# Mutating a minibinder against a PurE domain-containing protein

The surface covered on this PurE domain-containing protein centres on a β-strand and takes in neighbouring loops and helices. A 69-residue minibinder lays its first strand alongside the target's, with its helix close by. All structures and outcomes here are computed, and no binding has been measured.

Target: MDQRVVIMAGSESDRPHIEKIIESLKYFEILFEVRICSAHKNPDTLLEIIRGYNALSAAIIFIAVAGGNDALSGTLSFHALHPVISCPPDAPNESCLTNPPGSANAYIGNAKNVGKFAAQAFAHLNPRYRKLLEQYNREKVMSLEKSDKEFRKRYTGGSSWEV

Starting binder: NNVIIILGLGSNYPIVNVEIEKEGDEKYAYIYVTIYGDDPERLEEYLQQLVEEYERMGYKVTVKREYKQ

Co-folded model of the target and the binder:
Amino acid sequence: MDQRVVIMAGSESDRPHIEKIIESLKYFEILFEVRICSAHKNPDTLLEIIRGYNALSAAIIFIAVAGGNDALSGTLSFHALHPVISCPPDAPNESCLTNPPGSANAYIGNAKNVGKFAAQAFAHLNPRYRKLLEQYNREKVMSLEKSDKEFRKRYTGGSSWEV
Amino acid sequence: NNVIIILGLGSNYPIVNVEIEKEGDEKYAYIYVTIYGDDPERLEEYLQQLVEEYERMGYKVTVKREYKQ
Repeated sequence: MDQRVVIMAGSESDRPHIEKIIESLKYFEILFEVRICSAHKNPDTLLEIIRGYNALSAAIIFIAVAGGNDALSGTLSFHALHPVISCPPDAPNESCLTNPPGSANAYIGNAKNVGKFAAQAFAHLNPRYRKLLEQYNREKVMSLEKSDKEFRKRYTGGSSWEV
Repeated sequence: NNVIIILGLGSNYPIVNVEIEKEGDEKYAYIYVTIYGDDPERLEEYLQQLVEEYERMGYKVTVKREYKQ
């Protein structure tokens, strides 16, 4: 059984946003699919797609990419047997936050965080993601320590106190 | 009405275009796979899963591959 992210988008115009999500997935080497379908306004077609993913022997996380008055997140999260995360191109987008009971989507406003979240969810199924997450966290801590050291140099090293 | 699927299979991104046709009571899915370079490692496994998905939805499926540089 594999682990994959499925990015569902209603419009090709969201490509720059989708590419940010993809870049975050690439860091963690997460298998992914992107489905850009101009016919998603046809609910029968969307339901057939969801049924297909529901039948797969795979661990799936859906990323719903729809701006404006988001109908995709609610429909997808109600019918999918897999978790759905809204990551709209126009964050913050409150329409993703108010779906009724039964449409249990989560929300990530920053596209760059999608990859880490997916790796965290998949780490219980595949230990390689745990190693990548530990590496990611170490790199972040090191980068912050370097920035903090450089910040302190600017405010202390440029003004000589008595040595 | 096309369905465009981009596959992130390592560093090689095949593009899958699914065209759906209905003719009377029959439903057809034409899966066009564009491969840039050599076949990705897991392509055949993925295509088999995709074909099974469309067959479960009641489609008669045809797969066609095209190689580009």

Mutations are in the binder, and each mutant is compared with the working design, the best so far.

## Ile5→Asp + Tyr46→Asn

Is Ile5→Asp + Tyr46→Asn tolerated without loss of affinity?

Result: No, predicted affinity falls. Strand residue Ile5 rests against target Arg35, and helix residue Tyr46 against target Arg4 and Glu33. Short polar replacements probably cover these side chains poorly, and the mutant finds no reliable placement.

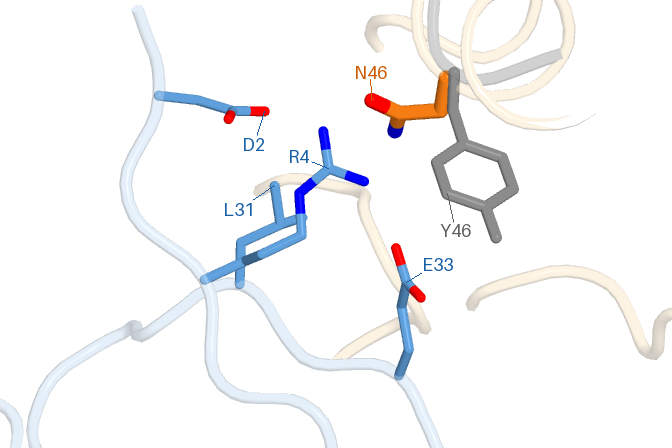
Tyr46→Asn overlaid on the earlier pose near target Arg4 and Glu33, with the old side chain gray, the new orange and target residues blue. Only one of the repeated predictions is pictured each time, with dashes for its possible hydrogen bonds; the text goes by what most predictions agree on, which may be fewer bonds.

## Ile4→Arg + Ile6→Asn

With Ile4→Arg + Ile6→Asn, is binding tightened or loosened?

Result: Loosened, the prediction suggests. Ile4 and Ile6 form backbone hydrogen bonds with target Ile36 and Val34, respectively. Asparagine suits strands poorly and may forfeit Ile6's nonpolar contact with that valine. Docking becomes uncertain.

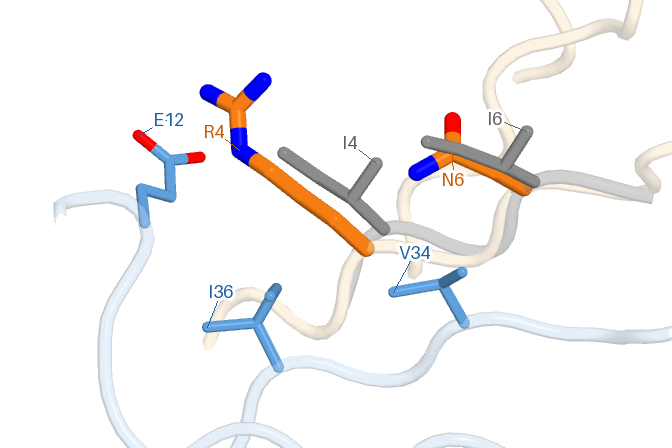
Ile4→Arg + Ile6→Asn near target Val34 and Ile36.

## Val3→Ile + Ile4→Leu + Tyr46→Arg

Does Val3→Ile + Ile4→Leu + Tyr46→Arg weaken or strengthen the association?

Result: It strengthens the predicted association and becomes the working design. The pose shifts: position 3 still only grazes the target, and Leu4 loses the backbone bond to target Ile36. Arg46 adds a salt bridge to target Glu33 and a hydrogen bond to target Tyr53, despite lying near the target's positive Arg4 and Arg35. These bonds may explain the gain, though no mutation is tested alone.

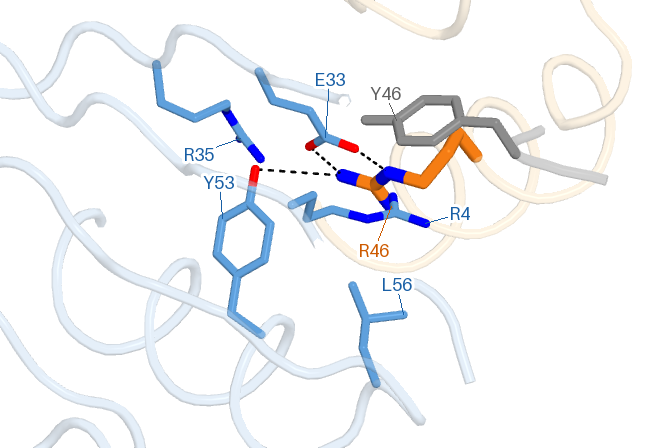
Tyr46→Arg near target Arg4, Glu33, Arg35 and Tyr53.

## Ile3→Val + Leu7→Phe + Arg46→Glu

Is Ile3→Val + Leu7→Phe + Arg46→Glu affinity-enhancing, affinity-reducing or affinity-neutral?

Result: Affinity-reducing, as modelled, with no dependable pose. Ile3 makes little contact, but Leu7 and Arg46 both meet target Glu33. Glutamate would replace the salt bridge with repulsion, and phenylalanine may crowd the spot.

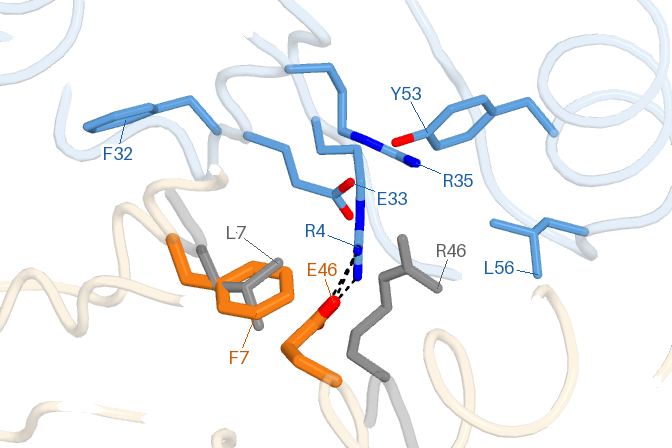
Leu7→Phe + Arg46→Glu near target Arg4, Glu33 and Arg35.

## Leu7→Ile + Tyr13→Arg

How does Leu7→Ile + Tyr13→Arg rate as a modification to binding?

Result: Predicted to be harmful, leaving the placement unresolved. Tyr13, on the second strand, touches target Phe32 and hydrogen-bonds to target Lys26, which could repel arginine. Isoleucine also reshapes the side chain lying against target Glu33.

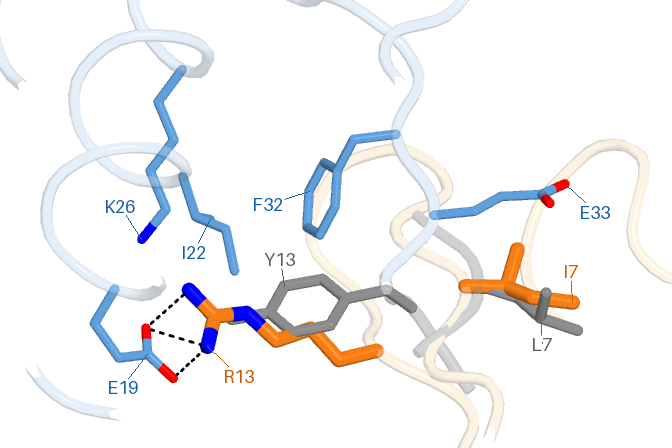
Leu7→Ile + Tyr13→Arg near target Lys26, Phe32 and Glu33.

## Leu4→Asn + Arg56→Gln

What does Leu4→Asn + Arg56→Gln do to affinity?

Result: It sharply reduces predicted affinity, and no clear pose emerges. Neutral glutamine cannot keep the salt bridge from helix residue Arg56 to target Glu48. Leu4 makes only glancing contacts, so asparagine might instead unsettle the strand.

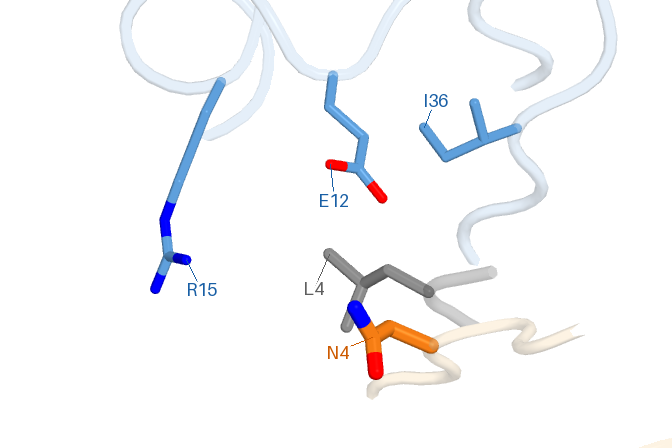
Leu4→Asn near target Glu12 and Ile36.

## Gly8→Asp + Arg42→Met

Is Gly8→Asp + Arg42→Met tolerated without loss of affinity?

Result: No, predicted affinity drops steeply and docking is unreliable. Gly8 bonds backbone to backbone with target Phe32, where a side chain may not fit. Methionine removes the charge that pairs Arg42, on the helix, with target Asp2.

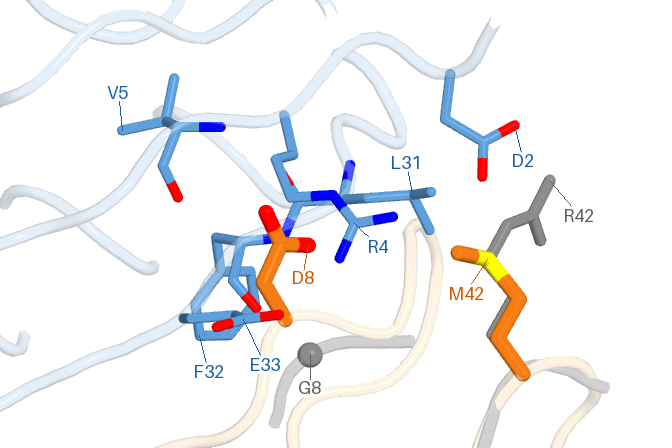
Gly8→Asp + Arg42→Met overlaid on the earlier pose near target Asp2 and Phe32.

## Glu53→Arg + Arg56→Glu

With Glu53→Arg + Arg56→Glu, is binding tightened or loosened?

Result: Greatly loosened in the model, with no settled pose. On the helix, Glu53 pairs with target Arg35 and Arg56 with target Glu48. The swap preserves net charge but would turn both attractions into repulsions.

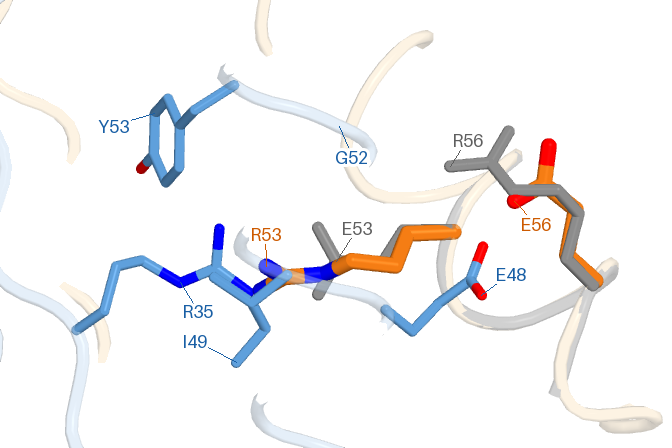
Glu53→Arg + Arg56→Glu overlaid on the earlier pose near target Arg35 and Glu48.

## Leu7→Arg + Arg42→Leu

Does Leu7→Arg + Arg42→Leu weaken or strengthen the association?

Result: It weakens the predicted association. Arginine could in principle pair with target Glu33, which Leu7 touches, but no trustworthy pose supports this. Leucine at 42 gives up the salt bridge to target Asp2.

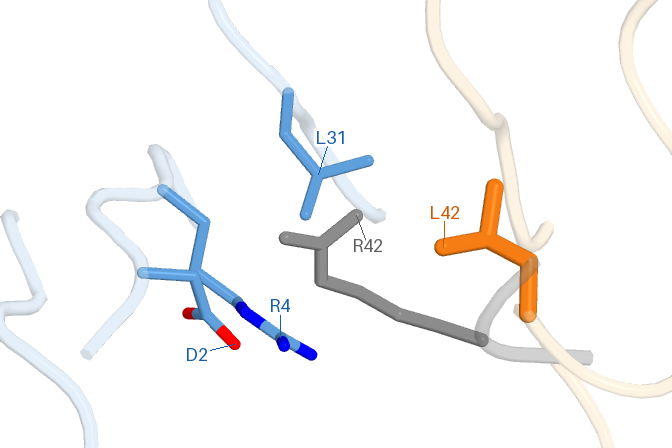
Arg42→Leu near target Asp2, Arg4 and Leu31.

## Ile3→Lys + Gly8→Ala + Leu9→Phe

Is Ile3→Lys + Gly8→Ala + Leu9→Phe affinity-enhancing, affinity-reducing or affinity-neutral?

Result: Affinity-reducing by prediction, with doubtful placement. Ile3 and Leu9 only brush target Ile36 and Leu31. Even alanine's methyl group might disturb Gly8's pairing with target Phe32, although the other mutations could be responsible.

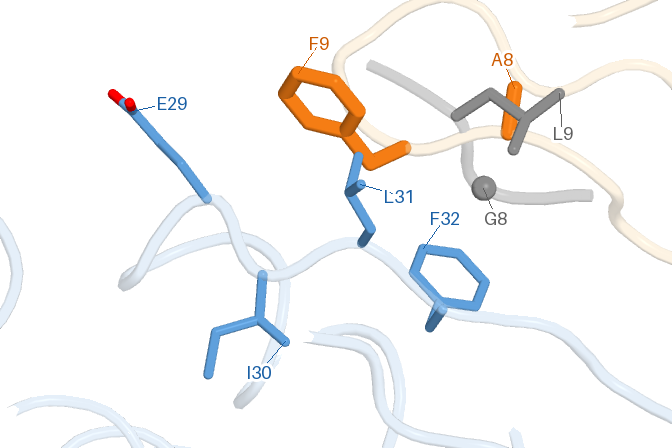
Gly8→Ala + Leu9→Phe overlaid on the earlier pose near target Leu31 and Phe32.

## Ile5→Tyr + Ile6→Tyr + Gly8→Asn

How does Ile5→Tyr + Ile6→Tyr + Gly8→Asn rate as a modification to binding?

Result: Very harmful, according to the prediction. The original residues meet target Arg35, Val34 and Phe32, respectively. Enlarging all three plausibly pushes the paired strands apart, and no convincing complex appears.

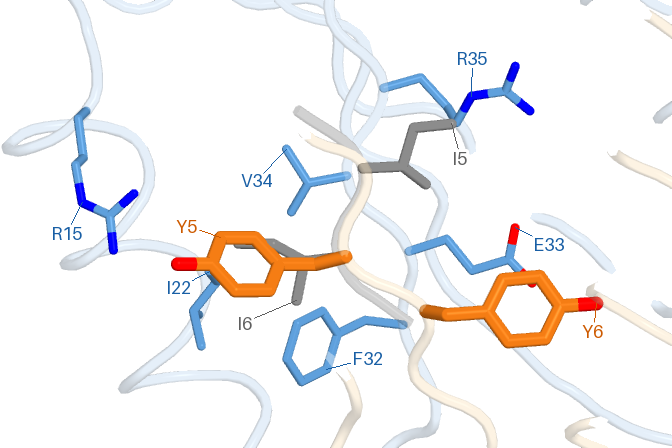
Ile5→Tyr + Ile6→Tyr overlaid on the earlier pose near target Val34 and Arg35.

## Leu4→Tyr + Tyr13→Ile + Arg46→Asn

What does Leu4→Tyr + Tyr13→Ile + Arg46→Asn do to affinity?

Result: It lowers expected affinity substantially, leaving the pose undetermined. Isoleucine lacks Tyr13's hydroxyl for bonding to target Lys26, and asparagine lacks Arg46's charge and reach toward target Glu33. Tyr4 adds bulk where contact is slight.

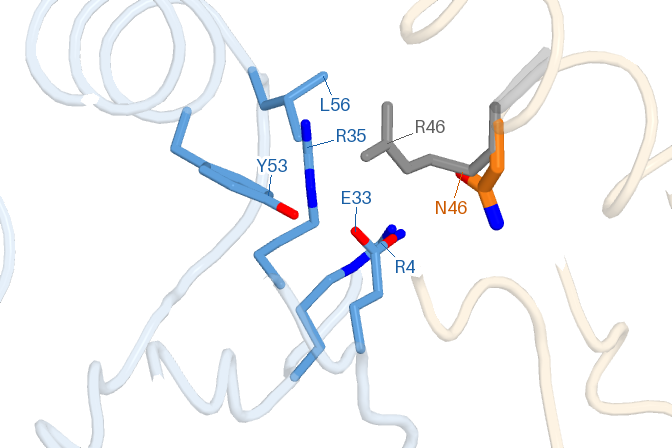
Arg46→Asn overlaid on the earlier pose near target Glu33 and Tyr53.

## Leu4→Ile + Leu7→Arg + Leu9→Phe

Is Leu4→Ile + Leu7→Arg + Leu9→Phe tolerated without loss of affinity?

Result: No, the computed loss is large and the docking ambiguous. Ile4 restores the starting residue, so suspicion falls more on replacing the leucines beside target Glu33 and Leu31. The contacts do not identify the cause.

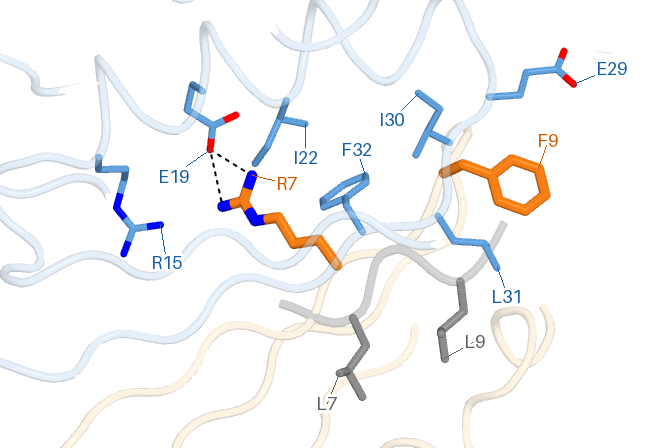
Leu7→Arg + Leu9→Phe near target Leu31 and Phe32.

## Ile6→Phe + Arg42→Gln + Arg56→Tyr

With Ile6→Phe + Arg42→Gln + Arg56→Tyr, is binding tightened or loosened?

Result: Much looser, as predicted, without a credible pose. The helix loses the charges that pair with target Asp2 and Glu48, while phenylalanine may fit target Val34 less well than isoleucine.

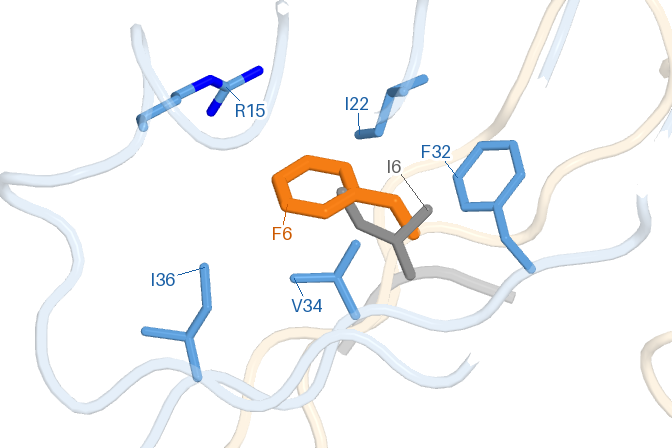
Ile6→Phe near target Phe32, Val34 and Ile36.

## Ile6→Phe + Gly8→Ile + Arg46→Ile

Does Ile6→Phe + Gly8→Ile + Arg46→Ile weaken or strengthen the association?

Result: It markedly weakens the modelled association, and placement is unclear. Added bulk may obstruct the backbone bonds to target Val34 and Phe32, and nonpolar Ile46 cannot form a salt bridge with target Glu33.

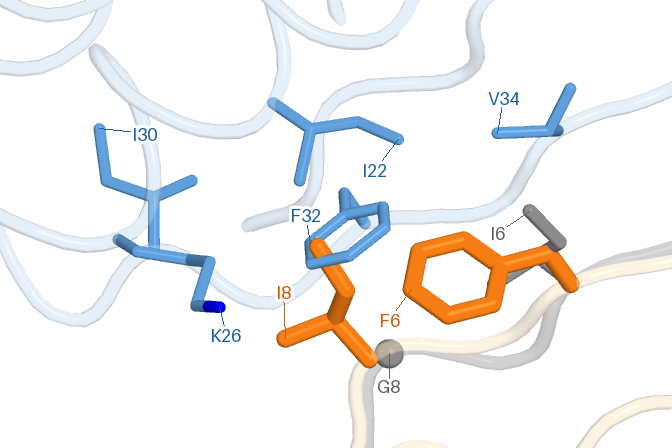
Ile6→Phe + Gly8→Ile overlaid on the earlier pose near target Phe32 and Val34.

## Pro14→Met + Gln49→Glu

Is Pro14→Met + Gln49→Glu affinity-enhancing, affinity-reducing or affinity-neutral?

Result: Strongly affinity-enhancing in the prediction, so this becomes the working design. On the helix, Gln49 touches target Leu56, whereas Glu49 forms a salt bridge with target Arg4, perhaps offsetting the binder's nearby arginines. Leu9 settles against target Glu29 and Leu31, Tyr13 leaves target Lys26, and Arg46 is no longer near target Arg35. Neither proline nor methionine at 14 makes steady target contact, but removing proline may help the second strand, so credit cannot be divided.

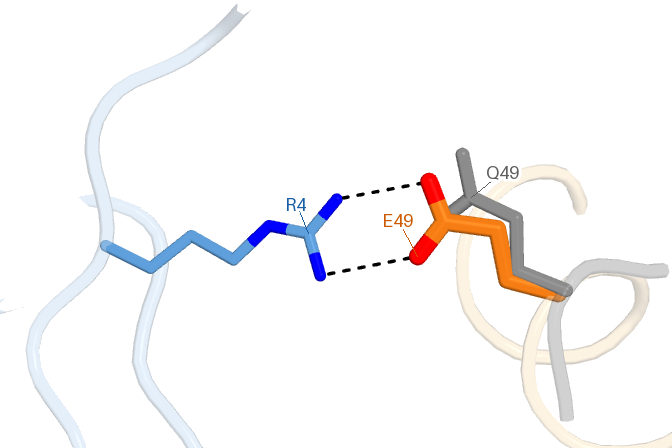
Gln49→Glu near target Arg4, with the old binder overlaid on the new pose.

## Ile5→Val + Leu7→Ala + Leu43→Arg

How does Ile5→Val + Leu7→Ala + Leu43→Arg rate as a modification to binding?

Result: Severely harmful in the model, with no firm placement. Smaller side chains at 5 and 7 probably cover less of target Arg35 and Glu33. Arginine also puts charge on the helix where Leu43 skims nonpolar target Leu31.

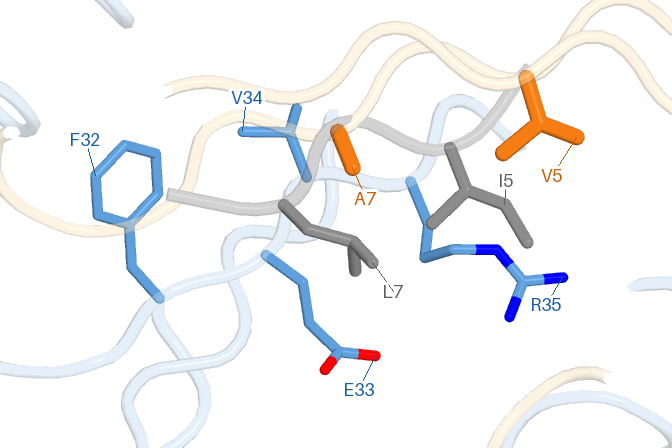
Ile5→Val + Leu7→Ala overlaid on the earlier pose near target Glu33 and Arg35.

## Ile5→Leu + Leu43→Phe

What does Ile5→Leu + Leu43→Phe do to affinity?

Result: It greatly reduces predicted affinity. Leu5 keeps contact with target Arg35, Phe43 presses more fully on target Leu31, and Tyr13 engages target Lys26 and Phe32. However, Arg42 and Glu49 lose their salt bridges to target Asp2 and Arg4, which apparently outweighs the added contacts.

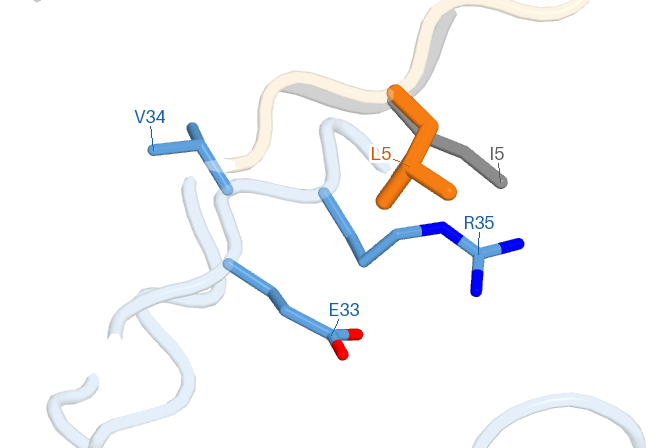
Ile5→Leu near target Glu33, Val34 and Arg35.

## What the target wants from a binder

The best design carries Val3→Ile + Ile4→Leu + Pro14→Met + Tyr46→Arg + Gln49→Glu. It is predicted to bind far better than the start, with a confidently modelled interface.

Final binder: NNILIILGLGSNYMIVNVEIEKEGDEKYAYIYVTIYGDDPERLEERLQELVEEYERMGYKVTVKREYKQ

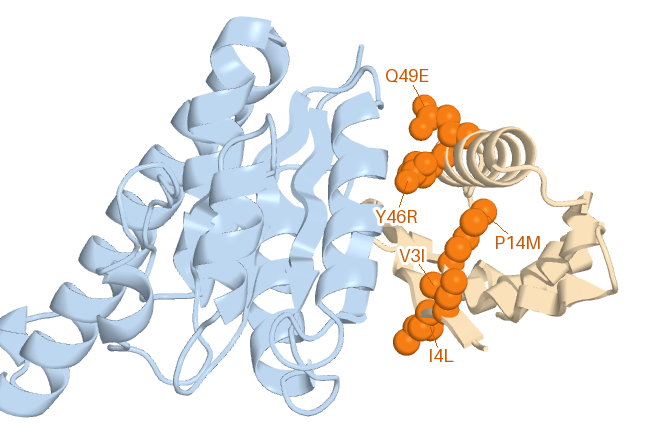
The final complex, with target pale blue, binder pale orange and side chains changed from the start as orange spheres.

The predictions favor a binder strand paired with the target's through Ile6 and Gly8, which hydrogen-bond to the backbone of target Val34 and Phe32. Around these, they favor medium-sized aliphatic side chains: Ile5 against target Arg35, Leu7 against target Glu33, and Leu9 against target Glu29 and Leu31.

On the helix, they favor complementary charges: Arg42 for target Asp2, Arg46 for target Glu33, and Glu49 for target Arg4.

They disfavor a side chain at position 8, aromatic or polar replacements at 5 to 7, and removing or reversing the helix's paired charges. Because every mutant combines mutations, these preferences for single positions remain inferences.